Researcher: Which surface does this minibinder cover? The target is a SpoU-type tRNA/rRNA methyltransferase domain protein from candidate-phyla bacteria.

Target sequence: MSDKTFYLIAHNIRSLYNVGSIFRIADSFRVSKIYLTGYSGTPHNVRLRKTALGAEQNVPWEYSRQVKRLIHTLKQKKITIVGLENNISGTTLLNKFRPRFPLALLLGEEIAGIQKPLLRLCDSVVEIPMHGEKESLNVAVACGIACYHIRTEAG

Starting binder: SAEELERQIRQVLRILRMFKGPNPGWVEFILEIARDGYRAEAAARGGGDADDEDERYLRRFARDDDDDDDD

Modeller: A largely helical surface, with a hydrophobic patch around target Ile25, Val141, Gly144, Ile145 and Tyr148, bordered by polar residues such as Arg24, Glu135 and Asn138. The binder has 71 residues in three helices. Every structure and outcome here comes from computation, with no affinity measured.

Researcher: Is R7H+I30M+D51E expected to keep, gain or lose binding?

Modeller: Likely to keep it, relative to the parent sequence, meaning the best design so far, which stays unchanged. Binder His7 loses arginine's salt bridge to target Glu135, while binder Met30 reaches target Val141 as well as Gly144. Binder position 51 makes no lasting contact either way. The pose shifts, and gains may offset losses.

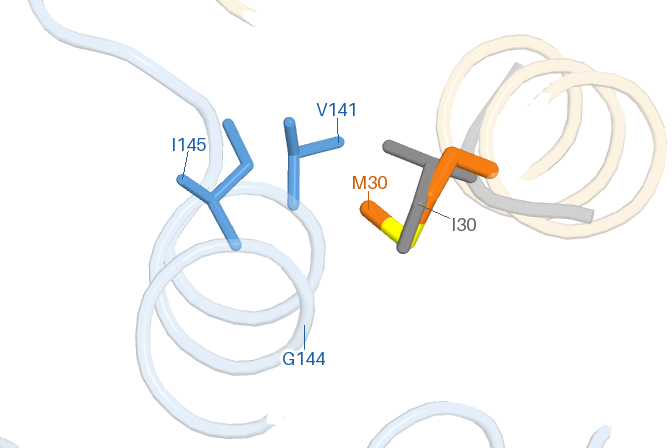
I30M beside target Val141, Gly144 and Ile145, with the old side chain gray, the new one orange and target residues blue. In every panel, a dashed line is a polar contact in that particular model; the text follows the consensus of the predictions, so the two can differ.

Researcher: Is E32F+A40L+D65W likely to make the binder stickier?

Modeller: No, likely less sticky. In the parent sequence, Glu32 pairs with target Arg24, Ala40 rests on target Tyr17, and Asp65 grazes target Arg65. The mutant cannot be placed reliably, so blaming the lost charge pair is only a guess.

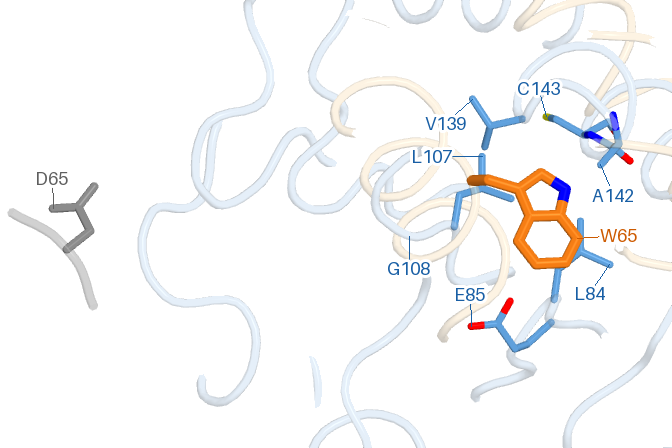
D65W, with the mutant overlaid on the earlier pose, near target Leu84, Leu107 and Val139.

Researcher: Is I30L+I33F+A50L bad news for binding?

Modeller: Yes, predicted binding suffers, and the pose becomes uncertain. Binder Ile30 normally meets target Gly144, and binder Ala50 meets target Arg47. Binder Ile33 fits among target Ser21, Ile25, Ala140 and Val141, where a phenyl ring may be too bulky, though that edit is not isolated.

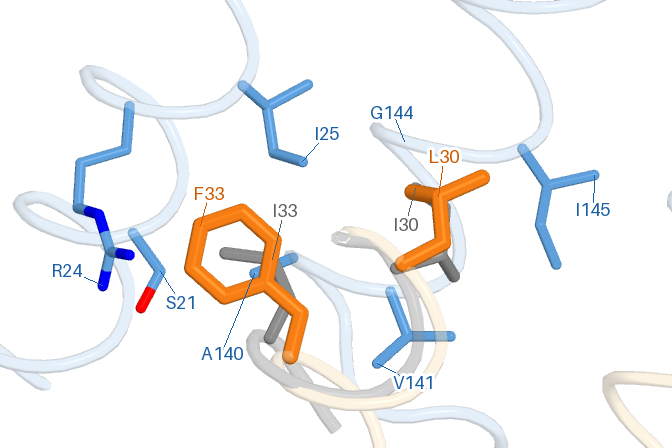
I33F and I30L among target Ser21, Ile25, Val141 and Gly144.

Researcher: Should F19Y keep, gain or lose binding?

Modeller: Likely to keep it, and the parent sequence stands. Binder Phe19, in the loop after helix 1, lies against target Leu94, Asn95, Pro129, Ile145 and His149. Tyrosine instead touches target Tyr148, His149 and Glu153 and hydrogen-bonds to His149, apparently an even trade.

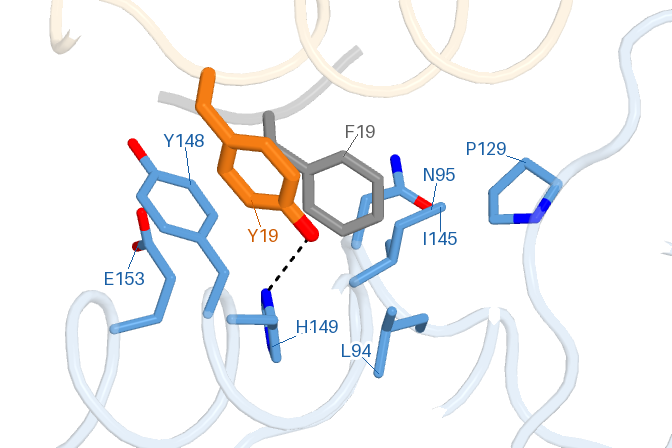
F19Y with target Leu94, Tyr148, His149 and Glu153.

Researcher: Would I33P+D36E+D65E make it stickier?

Modeller: No, likely far less sticky, with no dependable pose. Proline probably disrupts helix 2 while removing binder Ile33's hydrophobic contacts. The other edits retain the charge of binder Asp36, which pairs with target Arg24, and of peripheral Asp65, so they seem milder suspects.

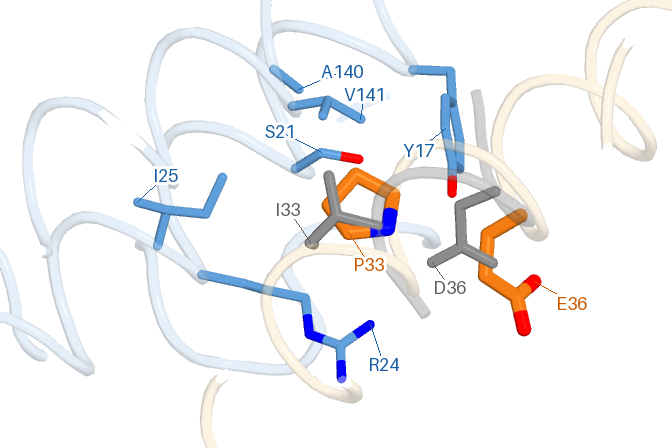
I33P and D36E near target Tyr17, Arg24, Ile25 and Val141.

Researcher: Does R14I+I30E+D54P spell trouble?

Modeller: Yes, predicted binding falls sharply, and no reliable pose emerges. The edits remove salt bridges from binder Arg14 to target Glu133 and from binder Asp54 to target Arg47. They also put a charge by the hydrophobic patch and a proline in helix 3. Any of these could be responsible.

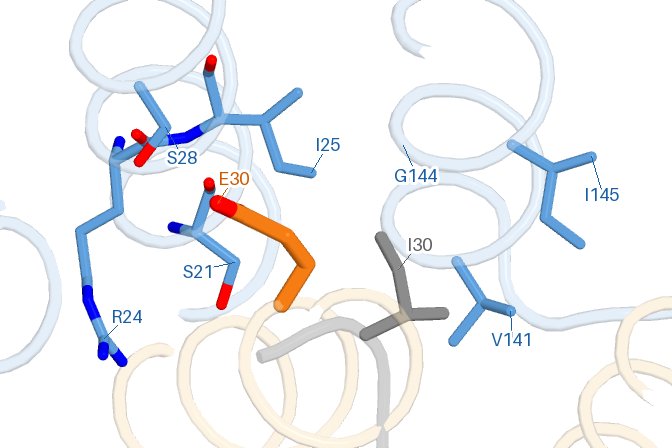
I30E, with the mutant overlaid on the earlier pose, near target Ile25, Gly144 and Ile145.

Researcher: What is expected of G37A: keep, gain or lose?

Modeller: Likely a large gain, and this mutant becomes the parent sequence. Binder Gly37, in helix 2, only brushes target Asn18 and Asn138, whereas alanine settles against Asn138. Binder Val12 also gains contact with target Val141, and binder Ile30 with target Phe29, although some other contacts go. The methyl group plausibly fills a small gap and steadies the helix.

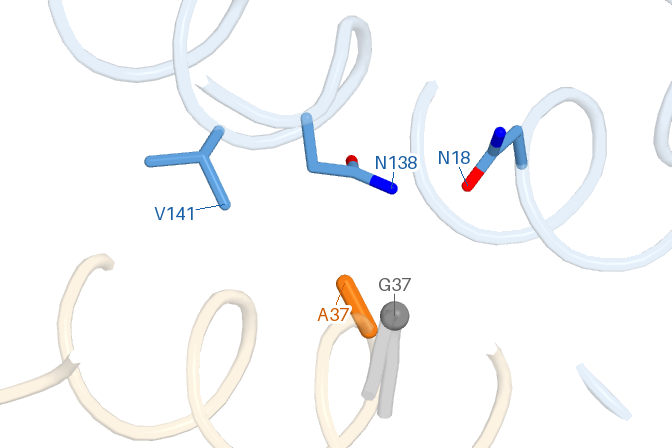
G37A beside target Asn18, Asn138 and Val141.

Researcher: Is I15Y+I30Y+L58W likely to be stickier?

Modeller: No, likely much less sticky. In the parent sequence, Ile15 touches target Met130 and Leu137, Ile30 touches target Phe29 and Gly144, and Leu58 touches target Arg14 and Tyr39. Large aromatics may overcrowd these sites, but the mutant's placement is too uncertain to tell.

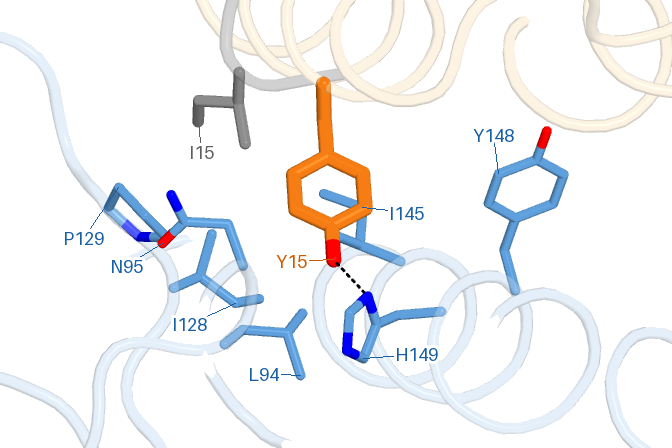
I15Y near target Ile128, Pro129 and Ile145.

Researcher: Is F19Q bad news?

Modeller: Yes, modelled binding suffers. Binder Gln19 only skims target Leu94, Tyr148 and His149, where phenylalanine was well seated, and neighbouring binder Met18 loses its hold on target Asn95 and Pro129. Since tyrosine is tolerated, this site seems to prefer an aromatic ring.

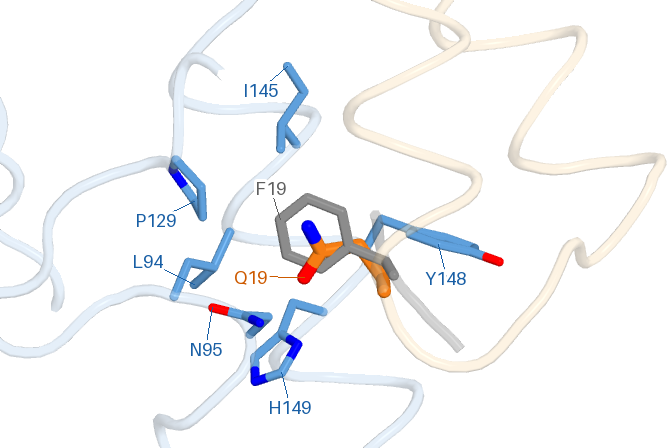
F19Q with target Leu94, Asn95, Pro129 and His149.

Researcher: Would Q11L+I30V+Y57L keep, gain or lose binding?

Modeller: Likely to lose a great deal. Binder Leu11 exchanges glutamine's hydrogen bond to the target Glu135 backbone for contact with target Met130 and Leu137. The shorter binder Val30 no longer holds target Phe29 or Gly144, and binder Leu57 loses tyrosine's contact with target Gly41. The edits' separate costs are unresolved.

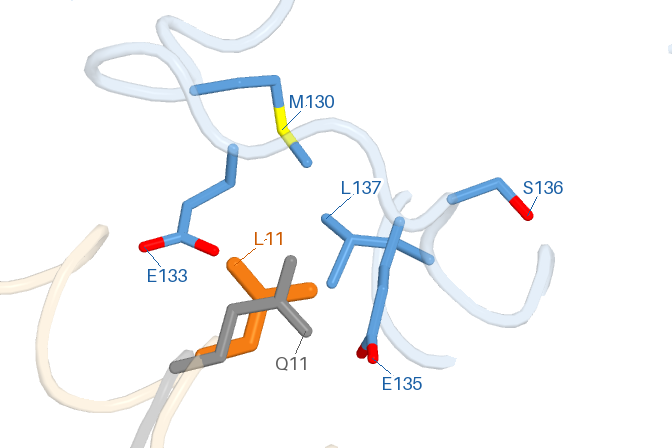
Q11L near target Met130, Glu133, Glu135 and Leu137.

Researcher: Does W26P+Y57L+D65V make it stickier?

Modeller: No, likely unchanged, so the parent sequence stays. Binder Pro26 keeps tryptophan's contacts with target Phe29 and Tyr148, though not Arg151. Binder positions 57 and 65 let go of target Gly41 and Arg65, and the pose shifts. Those contacts look dispensable, and proline may be tolerated because it sits near the start of helix 2.

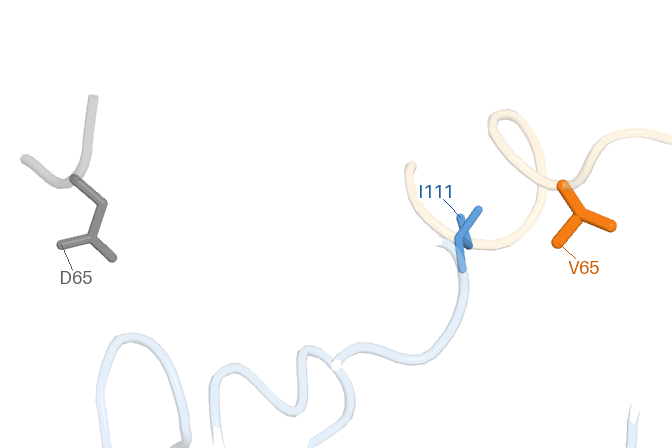
D65V, with the old binder overlaid on the new pose, near target Ile111.

Researcher: Is V12I+L16F+M18E bad for binding?

Modeller: Yes, predicted binding drops. Binder Ile12 still touches target Val141, binder Phe16 adds target Tyr148 to Ile145, and binder Glu18 hydrogen-bonds to target Asn95 and His131. These contacts do not explain the drop, but the pose shifts, and binder Gln11 and Gly21 lose hydrogen bonds to the target.

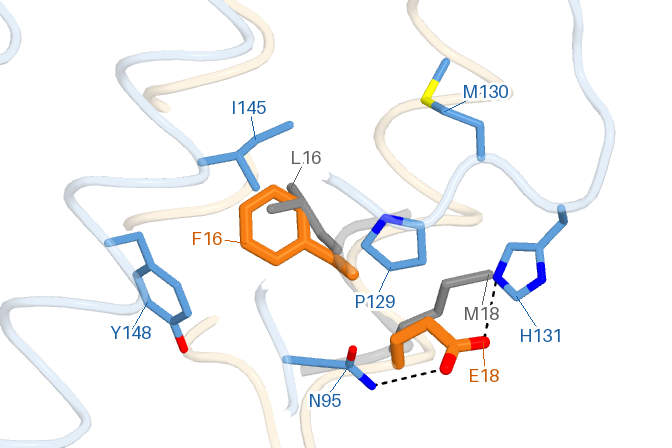
M18E and L16F with target Asn95, His131, Ile145 and Tyr148.

Researcher: Is D36E+A40H expected to keep, gain or lose binding?

Modeller: Likely to gain, and both edits join the parent sequence. In helix 2, binder Glu36 preserves the salt bridge to target Arg24 and adds a backbone hydrogen bond with target Tyr17. Binder His40 leans on that same tyrosine, which alanine was no longer steadily touching. Longer reach may help at either position.

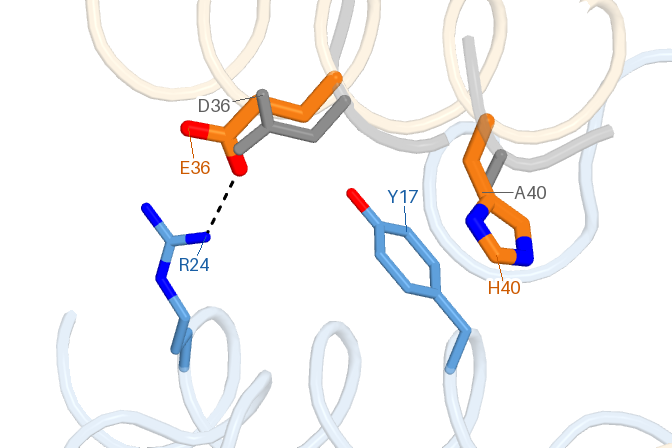
D36E and A40H beside target Tyr17 and Arg24.

Researcher: Might K20F+R60E be stickier?

Modeller: No, likely far less sticky. Binder Lys20 gives up a salt bridge to target Glu153, with phenylalanine lying on target Ile145 and Tyr148 instead. Binder Glu60 loses arginine's contact with target Tyr39. The new hydrophobic contact apparently cannot compensate, and either edit could be at fault.

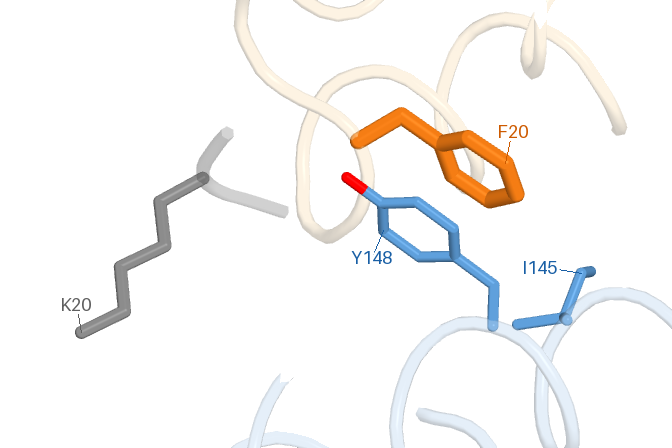
K20F, with the old binder overlaid on the new pose, beside target Ile145 and Tyr148.

Researcher: Is Y38A+D64E bad news?

Modeller: Yes, predicted binding suffers badly. Binder Tyr38, in helix 2, hydrogen-bonds to the target Asn138 backbone and presses against Asn138 and Val141; alanine does neither. Binder Glu64 also loses aspartate's salt bridge to target Arg65. I suspect the tyrosine more, given its place beside the hydrophobic patch.

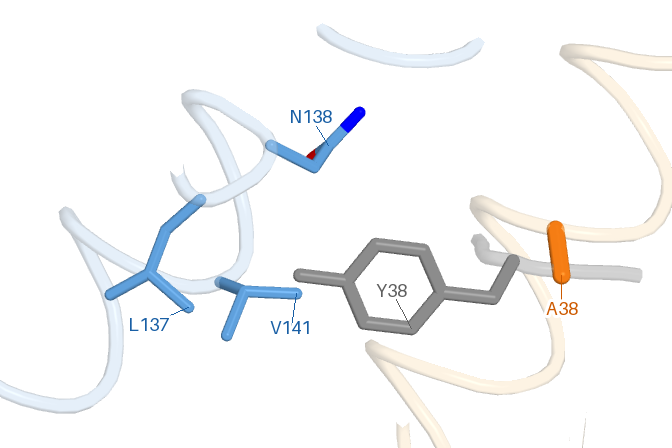
Y38A near target Leu137, Asn138 and Val141.

Researcher: And M18Q+F19Y+W26D: keep, gain or lose?

Modeller: Likely to gain, making this the parent sequence. Binder Gln18 replaces methionine's packing against target Pro129 and His131 with a hydrogen bond to His131. Binder Tyr19 retains target Leu94, Asn95, Tyr148 and His149, and binder Asp26 retains target Phe29 and Tyr148. Binder Lys20 and Gly21 gain backbone hydrogen bonds to target Tyr148 and Thr152. The loop may sit better, but no single edit can take the credit.

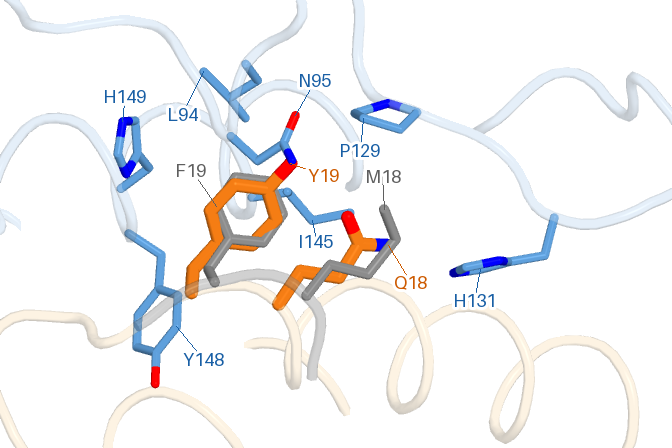
F19Y and M18Q with target Leu94, Asn95, His131 and His149.

Researcher: Is L16F alone likely to make it stickier?

Modeller: No, likely less sticky. Binder Leu16, in helix 1, touches target Ile145 and Tyr148, while phenylalanine keeps only Tyr148. The pose shifts, and despite new contacts from binder Gln8, binder Val12 and Ile15 lose hydrophobic ones. The larger ring may push this helix out of position.

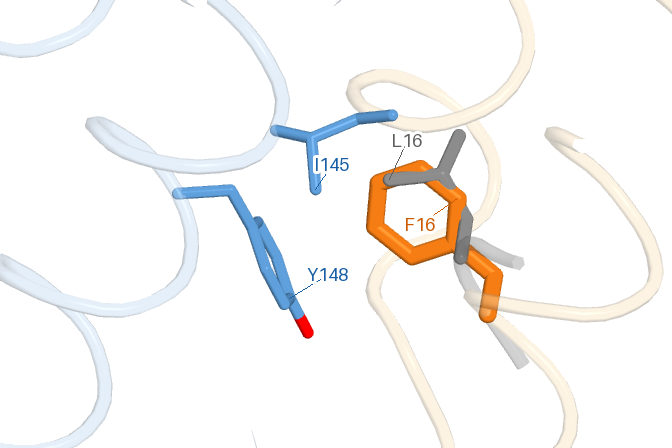
L16F beside target Ile145 and Tyr148.

Researcher: Does Y38K hurt binding?

Modeller: Yes, heavily, in the prediction. Binder Lys38 forms a salt bridge with target Glu135 but abandons target Asn138 and Val141, and the pose moves. Together with the alanine mutant, this suggests that tyrosine's ring and hydrogen bond are hard to replace.

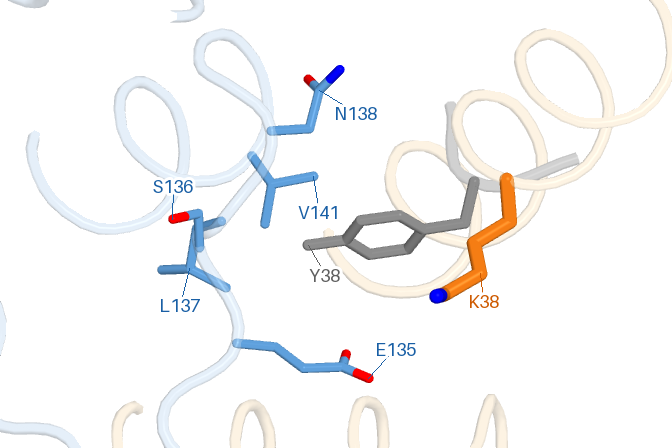
Y38K near target Glu135, Asn138 and Val141.

Researcher: Should Y57L alone keep, gain or lose binding?

Modeller: Likely to keep it, and the parent sequence is unchanged. Neither tyrosine nor leucine at binder position 57, in helix 3, has a persistent target contact in this background, which fits the neutral outcome.

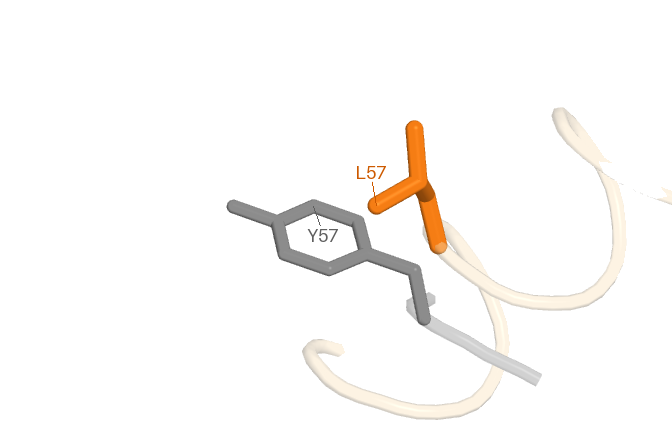
Y57L, with no target residue close enough to draw.

Researcher: Which design comes out best overall?

Modeller: The one carrying M18Q+F19Y+W26D+D36E+G37A+A40H. It has a confidently modelled interface and is predicted to bind far better than the start.

Its sequence: SAEELERQIRQVLRILRQYKGPNPGDVEFILEIAREAYRHEAAARGGGDADDEDERYLRRFARDDDDDDDD

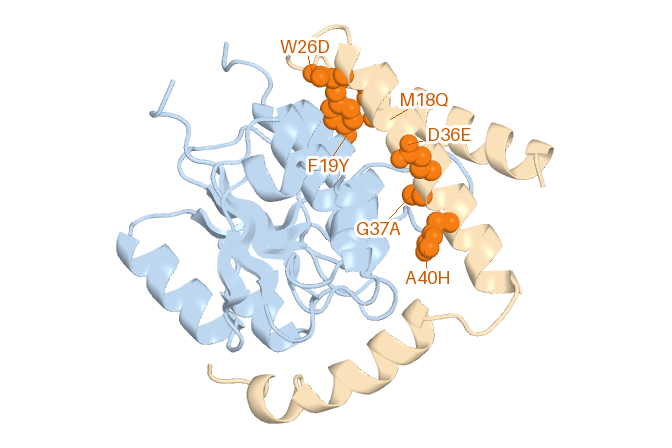
The whole final complex, with the target pale blue, the binder pale orange and side chains that differ from the start as orange spheres.

Researcher: What does this target want from a binder?

Modeller: The predictions favor medium-sized aliphatic side chains on and around the hydrophobic patch: binder Val12, Ile15 and Leu16 against target Met130, Leu137, Val141 and Ile145, and binder Ile30 and Ile33 against target Ile25, Phe29 and Gly144. Single edits give the clearest support to binder Ala37 and Tyr38 beside target Asn138, leucine at binder position 16, and an aromatic ring at binder position 19.

At the rim, they favor polar partners, though the evidence comes from combined edits: binder Glu36 for target Arg24, binder His40 for target Tyr17, binder Gln18 for target His131, and backbone hydrogen bonds from the binder loop to target Tyr148 and Thr152. Binder position 26 accepts varied side chains, and position 57 seems to matter little.

They disfavor phenylalanine at binder position 16 and losing the ring at 19 or 38, even in exchange for a salt bridge at 38. Less certainly, they argue against mid-helix prolines, bulky aromatics at binder positions 15, 30 and 33, and a charged or shortened side chain at 30.